# Side-chain changes in a minibinder against a YdhG-like domain-containing protein

The target is a YdhG-like domain-containing protein, possibly just one domain of it. The site combines several strands with surrounding loops, and presents a mix of aromatic, aliphatic, polar and charged side chains.

Target sequence: MPTSRNNANKNAGSEPKLLSGGNPQIPKGEGDGPVQAYIAAMPEWKRSLGERLDSLIVRTVPDVHKAVKWNQPFYGHDGEGWFLSFRCYTKYVQVQFFRGTSLDPVPPKASKHAEVRYVDICEDDDLDEGRLRSWIEQASNLPGEKM

Starting minibinder, 65 residues: QNSLPSRLGYWAMGIRDDGTYVLLQWDDDKQKYEIKARTKSFEKIEKLFEAAPEMTDEEIKNYLQ

Co-folded model of the target and the binder:
């Protein structure tokens, strides 16, 4: 395995150093494994939130398909597209509902992209798991976003 | 290229050796980051990083003009 040791020394100043803003840097991949790697790398209070979100999604949609794309967990159905993703920002975790305008009640944060709505979850927020579960169930029954 | 999924894709901040902050977008086809904007201001790059999923490439370019 000679290649891994030779990677570190060339032109170290030519590429930018990443400032992740606390968003885990997980290579794209299908299935639970990449998603669990993302969640395990979530910083501070966000990791337990990621675990709660993942658990709630799985309990609500037992056959859910998972992936990491663009350093974000994605949740959807095989061949039917994606209904939810989330990612870390500096002060919050943002949950994205791709058909959010079709949910009741409509999630609070608007997007320039048609149909998309966001929920921004901050450290001190009281998480309404009943509301989240209802949104997840509704979203999982709508046509997903294809990628 | 401006479809919803591609604009909600992976975004990152970076810093170059000369202290310039950069906005990066992961290009899945090329398997590398592309520089989408640069500035000496951390505050500006951080705000741009948070807003980027909602912005077109033109809007990103114009933000730092």
């Amino acid at each position: 395995m000679p290649t891994s040791r030779n990677n570190a020394n060339k032109n170290a100043g030519s590429e930018p150093k990443l400032l992740s803003g606390g968003n885990p840097q997980i290579p794209k991949g299908e299935g639970d494994g990449p998603v669990q790697a993302y969640i395990a790398a979530m910083p501070e209070w966000k990791r337990s939130l990621g675990e709660r979100l993942d658990s709630l999604i799985v309990r609500t949609v037992p056959d859910v398909h998972k992936a990491v794309k663009w350093n974000q967990p994605f949740y959807g159905h095989d061949g039917e597209g994606w209904f939810l993703s989330f990612r870390c920002y500096t002060k919050y975790v943002q949950v994205q509902f791709f058909r959010g305008t079709s949910l009741d009640p409509v999630p609070p944060k608007a997007s320039k992209h048609a149909e998309v709505r966001y929920v921004d979850i901050c450290e001190d927020d009281d998480l309404d798991e009943g509301r989240l579960r209802s949104w997840i169930e509704q979203a999982s029954n709508l046509p997903g976003e294809k990628m | 290229q401006n479809s919803l999924p591609s604009r909600l894709g992976y975004w990152a901040m970076g810093i170059r050796d000369d202290g310039t902050y950069v906005l990066l977008q992961w290009d899945d086809d090329k398997q590398k980051y592309e520089i989408k904007a640069r500035t000496k201001s951390f505050e500006k790059i951080e705000k741009l990083f948070e807003a980027a999923p909602e912005m077109t490439d033109e809007e990103i370019k114009n933000y730092l003009q």

All structures and binding outcomes here are computed predictions, and none comes from a laboratory measurement.

At the start, the binder's first helix lies against target Phe98, His113 and Val116. Its first strand pairs with the backbone of target Lys17 and Leu19, and its second helix reaches the target loop around Ser111. Each variant is built on the best design so far, the incumbent, and compared with it.

## Glu46Leu

Glu46Leu: no change in predicted binding. The glutamate, in the binder's second helix, only grazes target Thr90, and leucine finds no lasting partner. A few packing contacts come and go elsewhere, but this position seems peripheral. The starting design remains the incumbent.

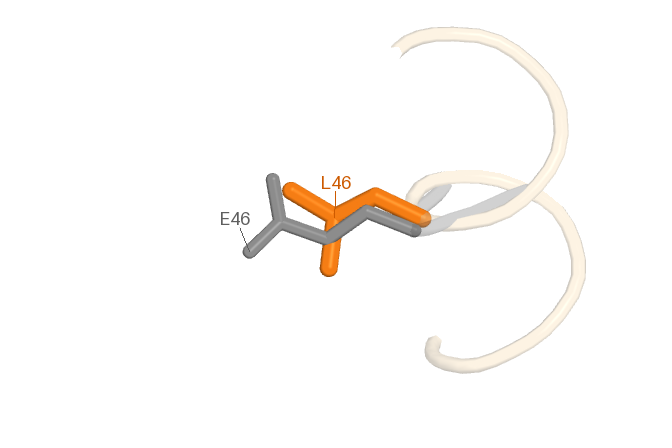
Glu46Leu, with the old binder laid onto the new pose, the old side chain gray and the new one orange; target residues, blue in close-ups, are too distant to appear here. In every panel, a dashed line is a polar contact in that particular model; some don't hold up in repeat predictions, and the text doesn't count them.

## Tyr33Gln

Following Tyr33Gln, the modelled complex shows essentially unchanged binding. In the binder's third strand, tyrosine rests against target Leu18 and hydrogen-bonds to target Gln25. Glutamine gives up the packing but keeps the hydrogen bond, which may be enough alongside the contacts gained elsewhere. The incumbent keeps Tyr33.

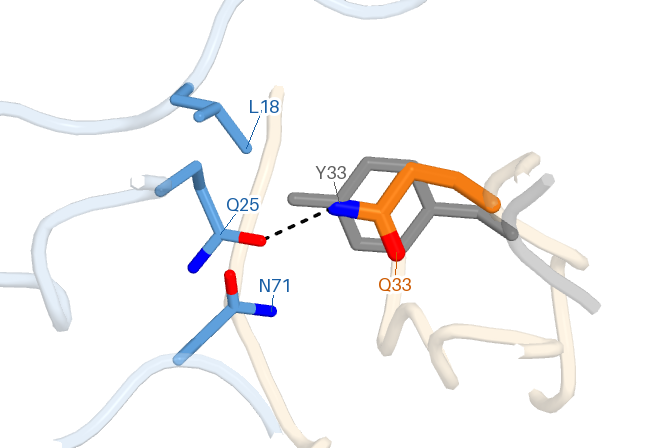
Tyr33Gln beside target Leu18, Gln25 and Asn71.

## Asp28Phe

A quick pass on Asp28Phe: it seems binding-neutral in the prediction. This binder loop position trades a salt bridge with target Lys28 for aromatic packing against target Trp70. The two interactions may be of similar worth, and the change is not carried forward.

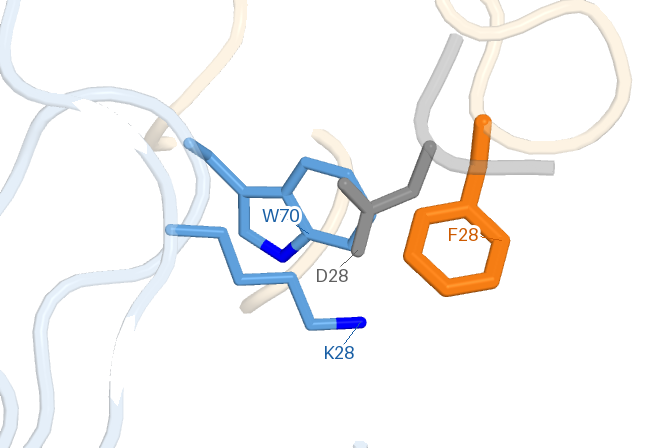
Asp28Phe with target Lys28 and Trp70.

## Glu54Ile

Glu54Ile: a worse predicted binder. From the binder's second helix, Glu54 hydrogen-bonds to target Ser111, Tyr118 and the backbone of Lys112. The variant cannot be placed reliably on the target, so its contacts are unknown. The likely problem is that isoleucine's side chain has no way to satisfy those polar partners. Glu54 stays.

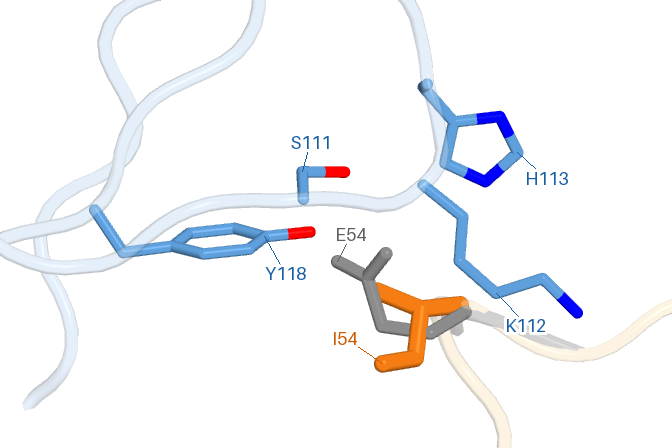
Glu54Ile laid onto the incumbent's pose, near target Ser111, Lys112, His113 and Tyr118.

## Trp11Asp

Following Trp11Asp, the complex shows about the same computed binding. Trp11, in the binder's first strand, hydrogen-bonds to target Arg87 through its backbone, whereas aspartate only brushes Arg87 and nearby target residues. The indole ring appears to add little, and new hydrogen bonds from binder Glu50 to target Thr90 may offset what is lost. The incumbent stands.

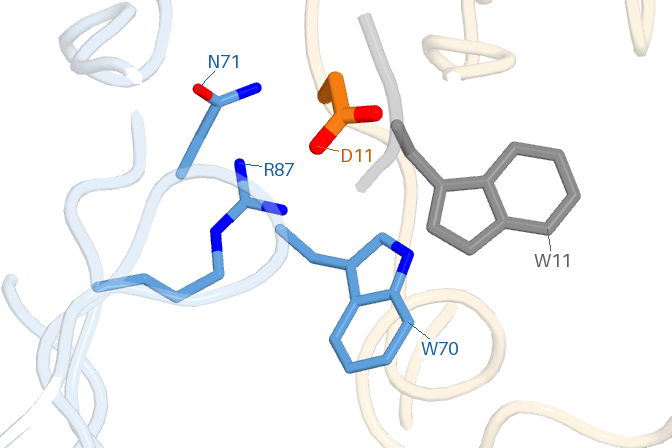
Trp11Asp with target Trp70, Asn71 and Arg87.

## Tyr10Gly

A quick pass on Tyr10Gly: it seems to help predicted binding a great deal. In the loop after the binder's first helix, tyrosine hydrogen-bonds to target Gln25 and lies against target Trp70 and Asn71. Glycine replaces these contacts with a backbone-to-backbone hydrogen bond to Trp70, and binder Asp27 also settles against that tryptophan.

A plausible reading is that removing the ring, together with glycine's conformational freedom, lets the two main chains approach each other. A side chain can make several contacts and still be in the way. This variant becomes the incumbent.

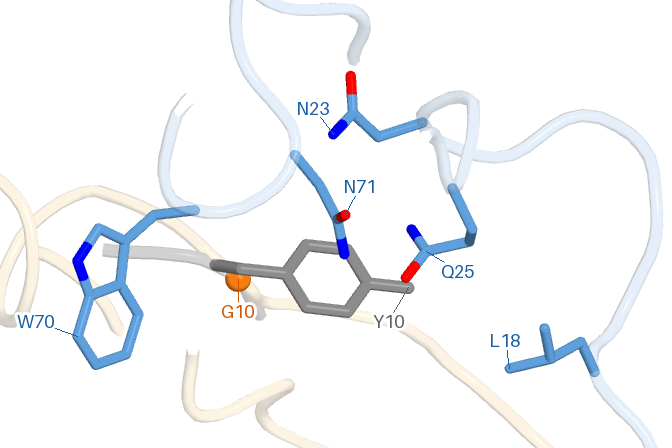
Tyr10Gly among target Leu18, Asn23, Gln25, Trp70 and Asn71.

## Leu8Ser

Leu8Ser: no real change in expected binding. Leucine, in the binder's first helix, sits against target Phe98. Serine instead hydrogen-bonds to target Gln72, while its backbone bonds to target Arg87. The pose shifts, and binder Pro5 takes over from Leu4 against target His113 and Val116. The new arrangement apparently makes up for the lost packing without surpassing it, so Leu8 stays.

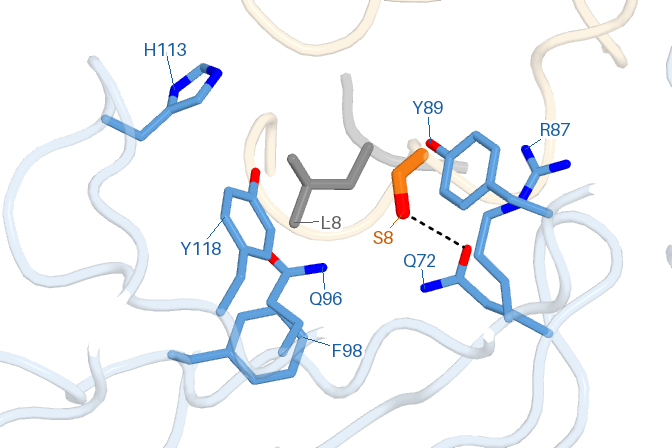
Leu8Ser with nearby target residues, including Gln72, Arg87 and Phe98.

## Leu4Asn

Following Leu4Asn, the modelled complex shows impaired binding. Leu4, also in the binder's first helix, nestles among target Phe98, His113, Val116 and Glu145. Asparagine retains only a glancing contact with His113. Its polar amide is probably a poor substitute for leucine on this partly hydrophobic patch, and the change is dropped.

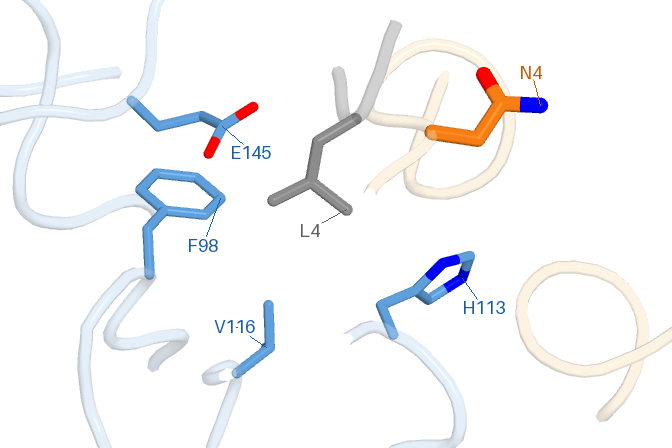
Leu4Asn facing target Phe98, His113, Val116 and Glu145.

## Glu54Gln

A quick pass on Glu54Gln: it seems to hurt predicted binding. Glutamine preserves the hydrogen bonds to target Ser111, Tyr118 and the Lys112 backbone, although its packing moves from Ser111 and Tyr118 to Lys112. The contacts alone hardly explain the decline. Since both glutamine and isoleucine remove a negative charge next to a target lysine, the charge itself may matter. The incumbent keeps Glu54.

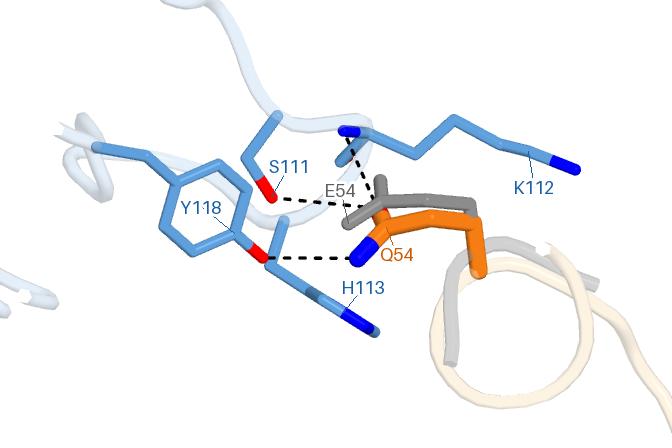
Glu54Gln with target Ser111, Lys112, His113 and Tyr118.

## Ile15Phe

Ile15Phe: predicted binding stays about level. Either residue, in the binder's first strand, pairs with the backbone of target Lys17 and leans on target Leu19. The larger hydrophobic side chain seems to do the same job, and Ile15 is retained.

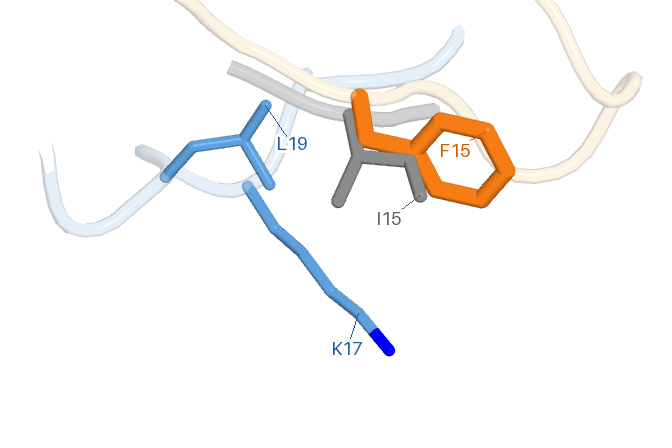
Ile15Phe beside target Lys17 and Leu19.

## Leu4His

Following Leu4His, the complex shows weaker computed binding. Histidine loses leucine's packing against target Phe98, His113 and Val116, and only skims target Glu145. New contacts elsewhere, including a backbone hydrogen bond from binder Asn2 to target His113, do not make up the difference. As with asparagine, a more polar side chain seems ill suited to the patch. Leu4 stays.

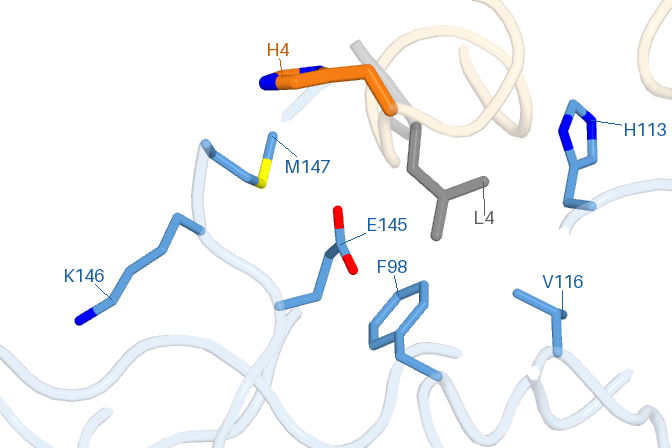
Leu4His with surrounding target residues, including Phe98, His113, Val116 and Glu145.

## Gly14Leu

A quick pass on Gly14Leu: it seems to hurt predicted binding severely. Gly14 makes only faint contact with target Lys17, Leu18 and Leu19, but it lies between binder Met13 and Ile15, which both pair with the target's backbone. No dependable pose emerges for the variant. Leucine may crowd that pairing or disturb the binder's own fold, and the incumbent keeps its glycine.

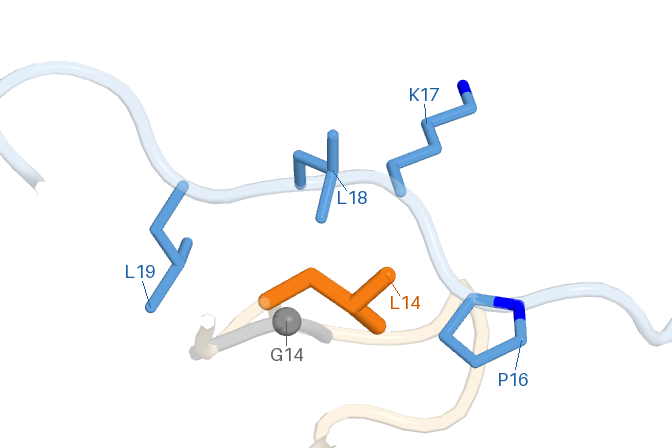
Gly14Leu laid onto the incumbent's pose, alongside target Pro16, Lys17, Leu18 and Leu19.

## Gln25Ile

Gln25Ile: a better predicted binder. The binder's Gln25, in its second strand, just reaches target Trp70, and isoleucine has no consistent target contact, so direct interactions do not explain the gain.

Elsewhere, binder Leu8 gains packing against target Val116, and the backbone of binder Met13 bonds to target Ser20. Binder Trp26 now meets target Trp70, while binder Gly10 and Asp27 lose their contacts with it. Beta-branched residues suit strands, so isoleucine may act by steadying the binder's sheet. This variant, carrying Tyr10Gly/Gln25Ile, becomes the incumbent.

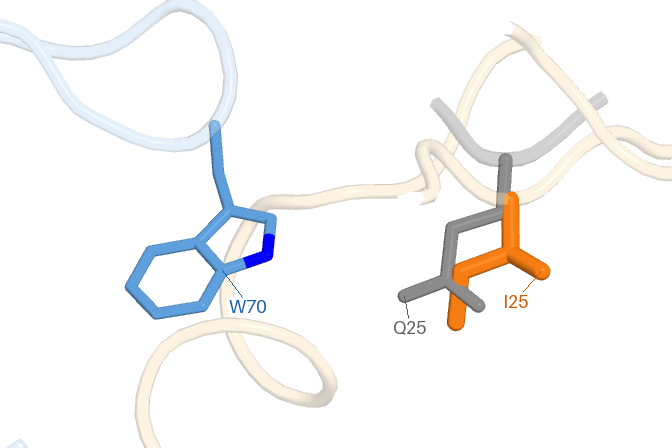
The binder's Gln25Ile change near target Trp70.

## Leu8Phe

Following Leu8Phe, the modelled complex shows greatly impaired binding. In the incumbent, Leu8 fits against target Phe98, His113 and Val116, but phenylalanine keeps only Phe98. The smaller serine is tolerated here, albeit on an earlier incumbent, so the ring's bulk and shape are the likelier trouble. The change is dropped.

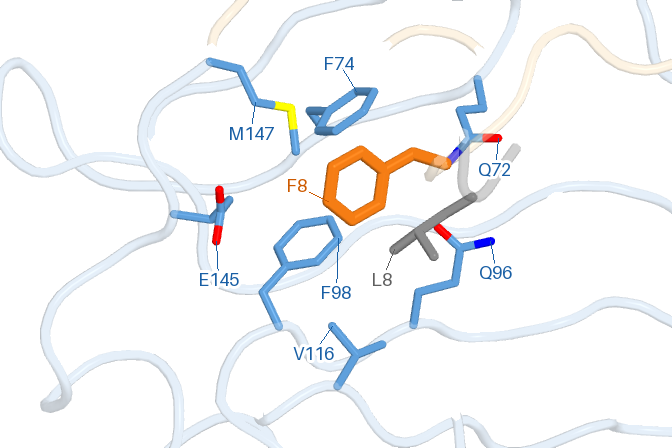
Leu8Phe among target residues including Gln72, Phe74, Gln96, Phe98 and Val116.

## Glu34Asn

A quick pass on Glu34Asn: it seems neutral for predicted binding. Neither residue at this position in the binder's third strand holds a contact with the target, and the rest of the interface is undisturbed. The incumbent stands.

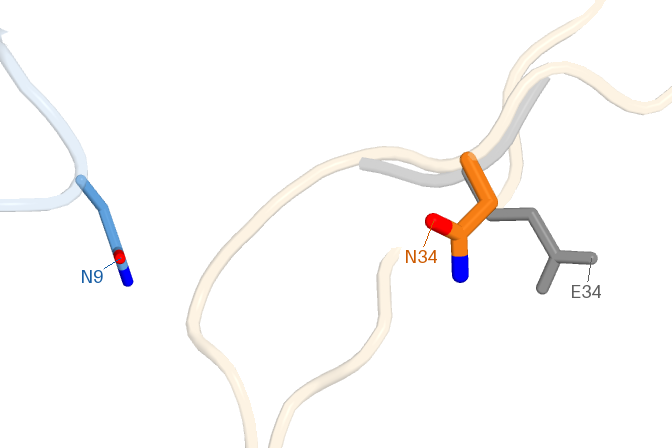
Glu34Asn with target Asn9.

## Pro5Gly

Pro5Gly: a better binder by prediction. Proline, in the binder's first helix, touches target Trp70, Phe74, Glu145 and Met147. Glycine exchanges that packing for a backbone hydrogen bond to target Gln72. Binder Ser3 also reaches target Trp70, and binder Leu8 adds target Gln96. Removing the proline ring frees a backbone NH and relaxes the main chain, which may let the helix seat more closely. The change is kept.

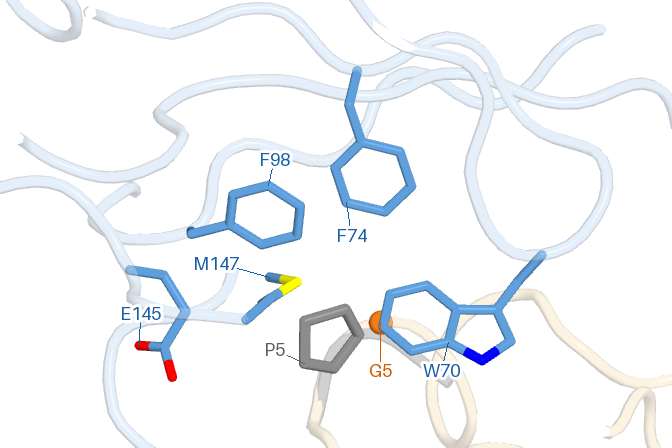
Pro5Gly with target Trp70, Phe74, Phe98, Glu145 and Met147.

## Pro5Gly/Tyr10Gly/Gln25Ile

The best design of the series carries Pro5Gly/Tyr10Gly/Gln25Ile. Its predicted binding ranks far above that of the starting design, and its interface is modelled with confidence.

Its sequence: QNSLGSRLGGWAMGIRDDGTYVLLIWDDDKQKYEIKARTKSFEKIEKLFEAAPEMTDEEIKNYLQ

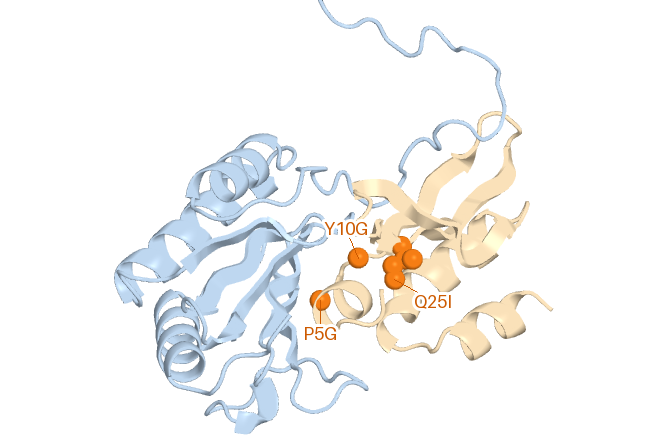
The whole complex, with the target pale blue, the binder pale orange and Pro5Gly/Tyr10Gly/Gln25Ile marked by orange spheres.

## What this target wants from a binder

The predictions favor aliphatic side chains of moderate size on the patch around target Phe98, His113 and Val116. Leucine at binder position 4 outranks both asparagine and histidine. Position 8 takes leucine, or serine with a shifted pose, but phenylalanine is best avoided. At binder position 54 they favor glutamate, facing target Ser111, Lys112 and Tyr118, where even glutamine falls short.

They also favor room for the main chain. Glycine is preferred to proline at binder position 5, to tyrosine at 10 and to leucine at 14. On either side of Gly14, binder Met13 and Ile15 carry the backbone pairing with target Leu19 and Lys17, and position 15 accepts phenylalanine too. Isoleucine is favored at binder position 25, probably for indirect reasons, while the changes tried at 11, 28, 33, 34 and 46 make little predicted difference.

On this evidence, the things to avoid in the binder are a polar side chain at position 4, loss of the charge at 54 and, above all, added bulk at 8 or 14.